# Reshaping a minibinder against a VC0181-family protein

The target is an integrative and conjugative element protein of the VC0181 family from Hymenobacter, or possibly one domain of it. Its site spans strands, loops and a helical stretch, and the binder is a helical protein of 75 residues.

Target sequence: MFMTPNLESTSPLVYQLSDGRRIKLTAEVVARLQRHAQHAPDAAEAGGVLLGRYLSDSDDLVVDDITEPLPGDKRGRYFFHRAQKNHQQAIEQAWRASNGTRTYLGEWHTHPEARPTPSCIDTCDWRRKLRQDQYFERLFFFIVGTHEVRGWSGSRNRPKPIALEPLLVS

Starting binder: MREPTDEERQEIGGIYVMLLDIAPEAPELQEMLEAAEEFIRADEEGDVRRAMRAYRKTRRLYRRHLPLVRELMNR

In silico complex, binder last:
Amino acid sequence: MFMTPNLESTSPLVYQLSDGRRIKLTAEVVARLQRHAQHAPDAAEAGGVLLGRYLSDSDDLVVDDITEPLPGDKRGRYFFHRAQKNHQQAIEQAWRASNGTRTYLGEWHTHPEARPTPSCIDTCDWRRKLRQDQYFERLFFFIVGTHEVRGWSGSRNRPKPIALEPLLVS
Amino acid sequence: MREPTDEERQEIGGIYVMLLDIAPEAPELQEMLEAAEEFIRADEEGDVRRAMRAYRKTRRLYRRHLPLVRELMNR
């Protein structure tokens, strides 16, 4: 116990969108994401969905929950594929439990490099999802590296994902 | 025969995930999905010859079906 790292000491992460709005990953979400980071050489990719809400006064966003790997997901060192059934159930449960305020905001997965960069296939997949989205104006995609969490966003009308700028938070 | 590189593993992993999304809509892509799965299995088992054979087959099929893949990814 005495030499075990304190997993509860992570800070929230805040990013700025190009339109000036902010998206915040809560400290709890950051801690959960970071536990999946691929530090070990044989660690499988992890992933899931982002859950959260728009703040009523500013349209800033908060990611305050996620799904994590579930039975039926396909995983390996260099791939993660989310099986929709169990993750969709979690999305619906979060929406109902919040009286309609907590919703699907996008997806996350891990990369084994320190500062993660999306592959061409990642960006093509994100563009496809943005084009097919019928309900949300904007989606968010986060990649968890071993040293940094990076984010991107796009919209149906502009499906080329644009990197979010991290903000220094004290 | 050499082991797959990390870049080759990343390439197949990406193709595999993409195919899990689009192959249900296109039976023509089923053979490519199976080749990608064979690569993943063979690589995990340390069977270098099977892995590299499956890698080359996956790439050949990807090139053959590239127009269909691009169409399905742009929907």
């Amino acid at each position: 116990m005495f030499m075990t790292p304190n997993l509860e000491s992570t800070s929230p992460l805040v990013y700025q969108l190009s339109d000036g709005r902010r998206i915040k990953l809560t400290a709890e979400v950051v801690a959960r994401l970071q536990r999946h980071a691929q530090h070990a050489p044989d660690a499988a990719e992890a992933g899931g969905v982002l859950l959260g809400r728009y703040l009523s006064d500013s349209d800033d966003l908060v990611v305050d929950d996620i799904t994590e790997p579930l039975p039926g997901d396909k995983r390996g060192r260099y791939f993660f594929h989310r099986a929709q059934k169990n993750h969709q159930q979690a999305i619906e449960q979060a929406w109902r439990a919040s009286n309609g305020t907590r919703t699907y905001l996008g997806e996350w997965h891990t990369h084994p490099e320190a500062r993660p960069t999306p592959s061409c296939i990642d960006t093509c997949d994100w563009r496809r999802k943005l084009r097919q989205d019928q309900y949300f104006e904007r989606l968010f995609f986060f990649i968890v590296g071993t040293h940094e969490v990076r984010g991107w966003s796009g919209s149906r009308n502009r499906p080329k994902p644009i990197a979010l700028e991290p903000l220094l938070v004290s | 025969m050499r082991e797959p590189t990390d870049e080759e593993r990343q390439e197949i992993g990406g193709i595999y995930v993409m195919l899990l999304d689009i192959a249900p809509e296109a039976p023509e892509l089923q053979e490519m999905l199976e080749a990608a799965e064979e690569f993943i299995r063979a690589d995990e088992e340390g069977d270098v010859r099977r892995a590299m054979r499956a890698y080359r087959k996956t790439r050949r099929l990807y090139r053959r079906h590239l127009p269909l893949v691009r169409e399905l990814m742009n929907r």

One side of the target's site holds Lys74, Tyr78, Phe79, Phe80 and His81. The other runs from Ser119 through the helical residues Ile121, Asp122, Cys124, Asp125, Arg128 and Arg131.

All structures and binding outcomes here come from computation, not from experiment. Each variant is compared with its parent, the best design up to that point. Mutations always refer to the binder.

## The first helix and its surroundings

In the binder's first helix, Glu11 grazes target Ile121, while Val17 rests against target Phe79 and His81. What does E11F+V17D do?

The pair is predicted to weaken binding and is dropped. No reliable pose emerges. Aspartate may be a poor substitute in a nonpolar contact with aromatic rings, though Phe11 could also be responsible.

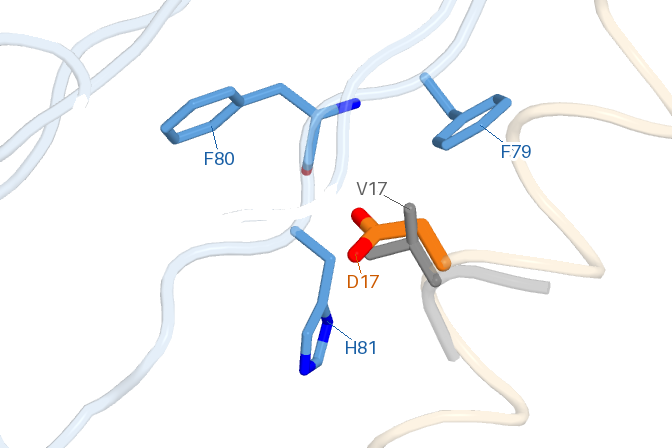
V17D beside target Phe79, Phe80 and His81, with the old side chain gray, the new one orange and target residues blue. Each close-up shows one of several predicted models, with close polar atoms joined by dashes; some don't hold up in repeat predictions, and the text doesn't count them.

Binder Tyr16 lies against target Phe79, and binder Leu20 against target Lys74 and His81. How does Y16A+L20I fare?

It is a poorer predicted binder, so the parent stays. Its placement is uncertain. Alanine removes an aromatic ring and isoleucine branches closer to the backbone, and either could loosen the fit.

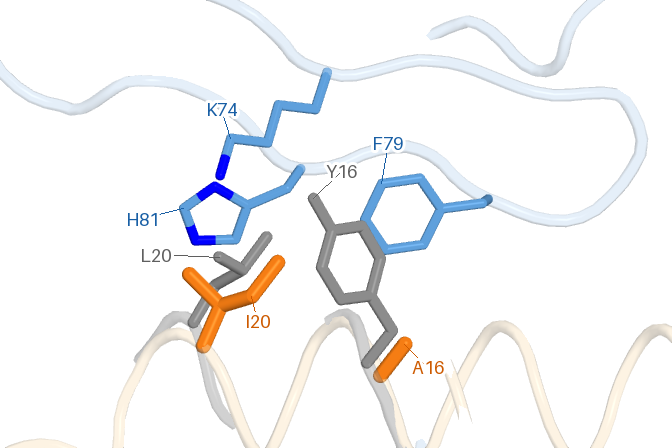
L20I and Y16A with target Lys74, Phe79 and His81.

Binder Asp21 hydrogen-bonds to target His81, near the like-charged Asp125. In the third helix, Met73 contacts target Cys124, Asp125 and Arg128. Binder Leu72 and the loop residue Arg75 only brush the region around target Arg128. What follows from D21Y+L72Y+M73I+R75N?

These mutations are predicted to destabilize the complex greatly and are discarded. Without a dependable pose the cause is unclear, although losing the Asp21 hydrogen bond or methionine's reach might contribute.

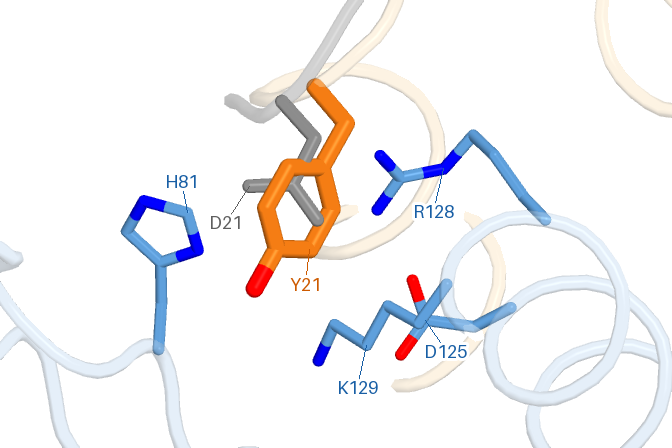
D21Y with target His81, Asp125, Arg128 and Lys129.

Binder Gly14 scarcely meets target Tyr78 and Ile121. What happens with G14D?

Predicted binding is essentially unchanged, and the parent is retained. Asp14 hydrogen-bonds to target Ser119 and leans on Ile121, while binder Gln10 gains a hydrogen bond to the backbone of target Tyr78. Repulsion from nearby target Asp122 may cancel these gains.

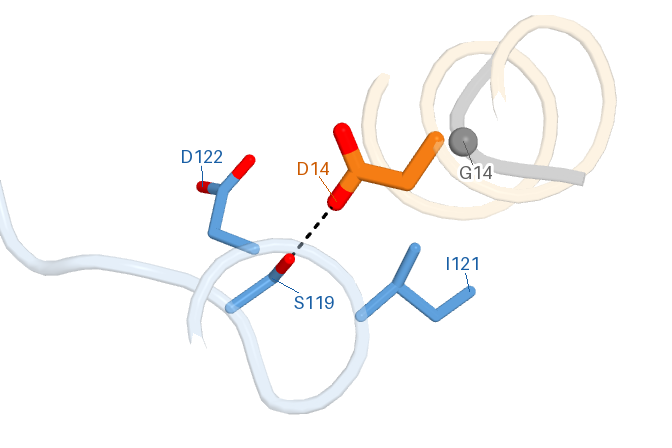
G14D with target Ser119, Ile121 and Asp122.

## The target's helical face and Tyr78

Binder Val17 still touches target Phe79 and His81, and binder Met73 touches target Cys124, Asp125 and Arg128. What is the effect of V17R+M73F?

This variant is predicted to strengthen binding and becomes the parent. Arg17 contacts target Phe80 and forms a salt bridge with Asp122. Phe73 keeps methionine's partners and adds a backbone hydrogen bond to target Arg128. A positive charge plausibly suits this acidic patch, and a ring may cover the helix better, but their contributions cannot be separated.

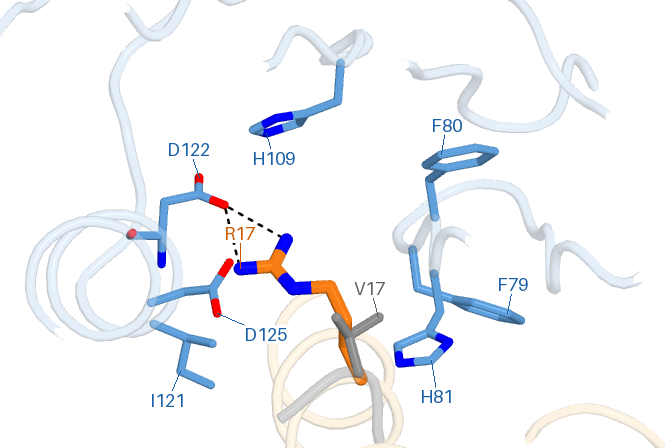
V17R with target Phe79, Phe80, His81, His109, Ile121, Asp122 and Asp125.

Binder Asp6, Arg9 and Gln10 surround target Tyr78, with Asp6 hydrogen-bonding to it. Binder Asn74 just reaches target Arg131. How does D6E+R9N+Q10V+N74Q compare?

It is predicted to stabilize the complex, and the whole set is carried forward. Glu6, Asn9 and Val10 all contact Tyr78, without that hydrogen bond, and Gln74 settles against target Cys124. Binder Phe73 loses its backbone hydrogen bond but now reaches target Ile121. Better packing may outweigh the lost polar contacts.

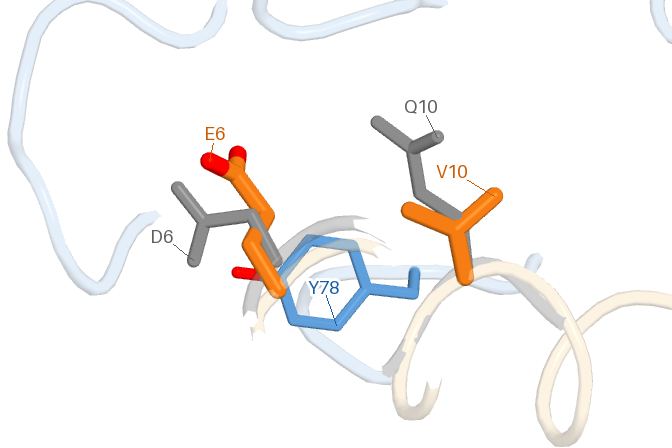
D6E and Q10V around target Tyr78.

Binder Gly14 remains at the fringe of target Tyr78 and Ile121, and binder Arg75 skims target Arg128 and Arg131. What does G14D+R75S do in this parent?

The result is a better predicted binder and the next parent. Asp14 again hydrogen-bonds to Ser119 and contacts Ile121, close to Asp122. Ser75 only grazes Arg131. Binder Leu72 gains a backbone hydrogen bond to target Arg128, while binder Arg17 leaves target Phe80. Since G14D alone was neutral earlier, the gain may come from removing a positive charge near the target's arginines, or from Arg17 now offsetting the acidic neighborhood.

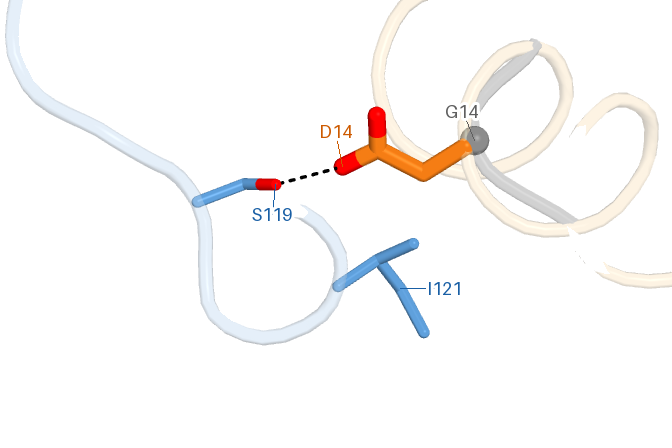
G14D with target Ser119 and Ile121.

## The middle of the first helix and its neighbors

Binder Gly13 lightly touches target Tyr78 and Phe79, and binder Tyr16 rests on target Lys74 and Phe79. What comes of G13Y+Y16Q?

The variant is predicted to weaken binding sharply and is set aside. It has no trustworthy pose. Tyrosine may not fit the space glycine occupied, and glutamine gives up the ring against Phe79.

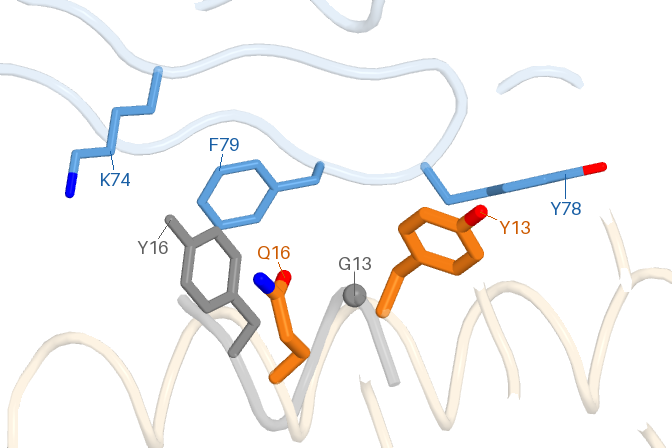
G13Y and Y16Q with target Lys74, Tyr78 and Phe79.

Binder Asp14 hydrogen-bonds to target Ser119 and touches Ile121, while binder Gln74 contacts target Cys124. What about D14Y+Q74E?

This is a poorer predicted binder, and the parent stands. Tyr14 lies against Ser119 and Ile121 without the hydrogen bond, and Glu74 stays on Cys124. Binder Arg17 shifts from target His81 to Phe79, and binder Leu72 loses its backbone hydrogen bond. A new salt bridge from binder Asp21 to target Arg128 and a hydrogen bond from binder Glu6 to target Tyr78 apparently do not compensate.

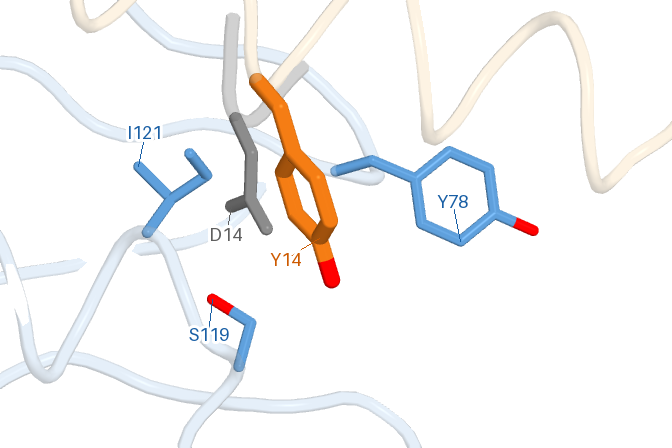
D14Y with target Tyr78, Ser119 and Ile121.

Binder Glu7 and Ile15 sit in the first helix without lasting contact with the target. What does E7A+I15F change?

The pair is predicted to stabilize the complex and is kept. Neither new side chain steadily touches the target, so contacts do not explain the result. An effect on the binder's own fold is possible.

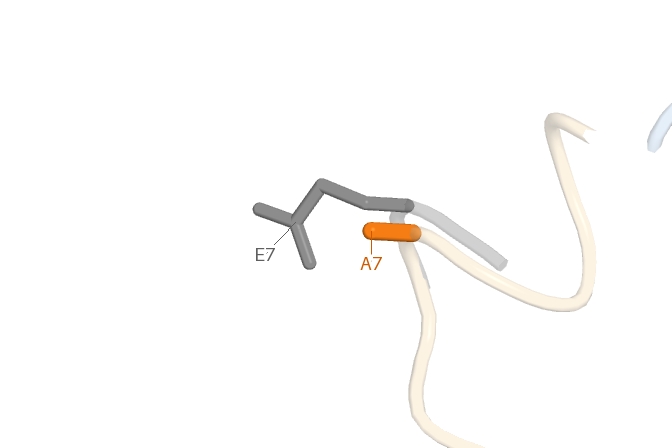
E7A, with no target residue close enough to be drawn.

Binder Leu20 lies on target Lys74 and His81, and binder Phe73 spans target Ile121, Cys124, Asp125 and Arg128. How does L20N+F73H turn out?

It is a much poorer predicted binder and is rejected. Asn20 keeps leucine's partners and adds a hydrogen bond to Lys74, and binder Arg17 gains a salt bridge with target Asp125. His73, however, loses Ile121 and Arg128. The new polar contacts probably cannot replace the lost hydrophobic surface.

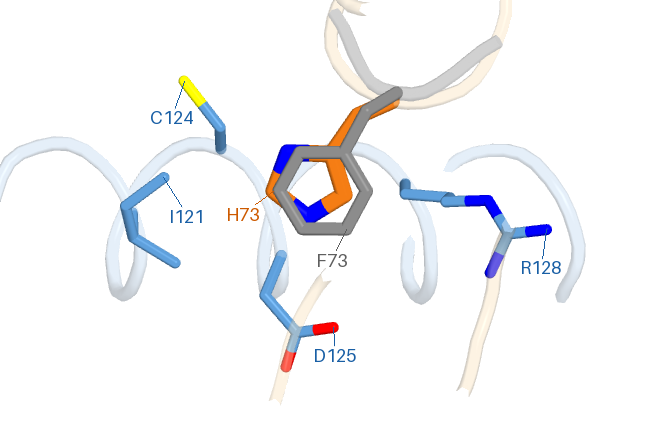
F73H with target Ile121, Cys124, Asp125 and Arg128.

## Around Tyr78 and Phe79

Binder Glu6 contacts target Tyr78, and binder Gly13 lies at the edge of target Tyr78 and Phe79. What is the outcome of E6L+G13S?

These mutations are predicted to destabilize the complex severely, leaving the parent in place. The pose is unreliable. Leucine may fit Tyr78 badly, or even serine may crowd position 13.

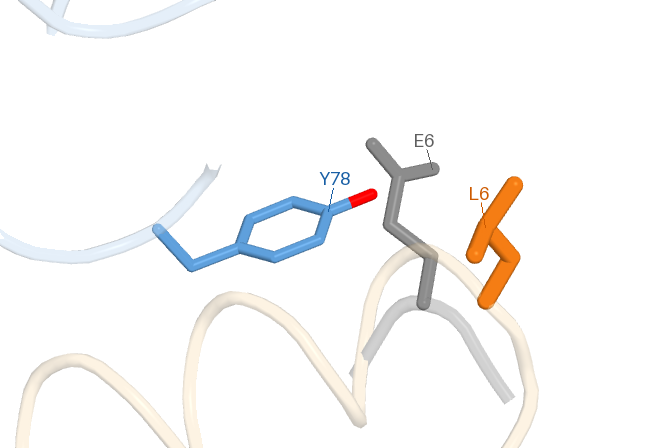
E6L beside target Tyr78, with the variant laid onto the parent's pose.

With binder Glu6 still against target Tyr78, what does E6Y do?

This single mutation is predicted to strengthen binding and is adopted. Tyr6 also contacts Tyr78, and its broad ring likely offers a better packing surface than glutamate.

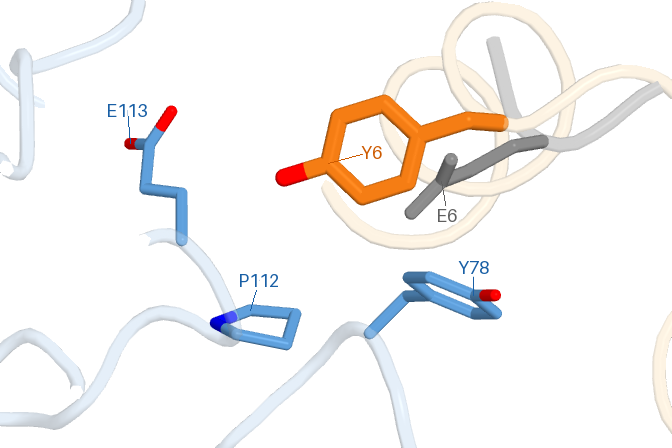
E6Y with target Tyr78, Pro112 and Glu113.

Binder Tyr16 and the second helix's Ile40 both touch target Phe79. What results from Y16T+I40Y?

The variant is predicted to weaken binding substantially and is not kept. Both new residues still contact Phe79, but binder Arg17 loses target His81. Threonine may cover too little, or Tyr40 may be too bulky. Every replacement of Tyr16 has accompanied a loss, though always with another mutation.

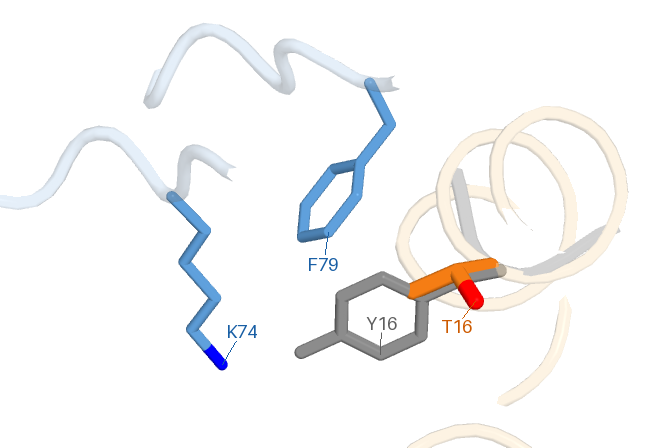
Y16T with target Lys74 and Phe79.

Binder Tyr6 rests on target Tyr78. How does Y6L compare?

It is predicted to destabilize the complex greatly, so Tyr6 stays. No dependable pose is found. Hydrophobicity alone seems insufficient here: aspartate, glutamate and tyrosine, all with flat, polar ends, are accommodated. Leucine could therefore also explain the E6L+G13S result.

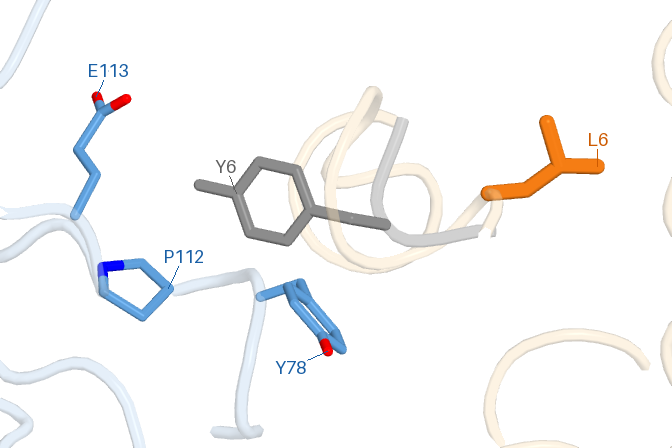
Y6L with target Tyr78, Pro112 and Glu113, with the variant laid onto the parent's pose.

## What the target wants

The best design is the E6Y variant, a far better predicted binder than the start, with a confidently modelled interface. It carries D6Y+E7A+R9N+Q10V+G14D+I15F+V17R+M73F+N74Q+R75S.

Final binder: MREPTYAENVEIGDFYRMLLDIAPEAPELQEMLEAAEEFIRADEEGDVRRAMRAYRKTRRLYRRHLPLVRELFQS

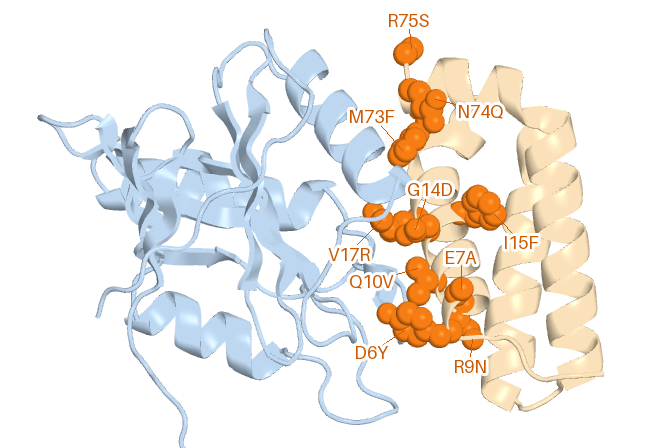
The final complex, with the target pale blue, the binder pale orange and side chains that differ from the start as orange spheres.

The predictions favor tyrosine at binder position 6, joined by Asn9 and Val10 around target Tyr78. They favor keeping binder Tyr16 and Ile40 on target Phe79, and binder Leu20 and Asp21 beside target His81. Toward the target's helical face, they favor arginine at 17 for Asp122, aspartate at 14 for Ser119, phenylalanine at 73 across Ile121, Cys124, Asp125 and Arg128, and glutamine at 74 on Cys124.

The clearest thing to avoid is leucine at binder position 6. On evidence from combined mutations only, the predictions also disfavor replacing Gly13, shrinking Tyr16, placing an acid at 17, and making 20 or 73 polar.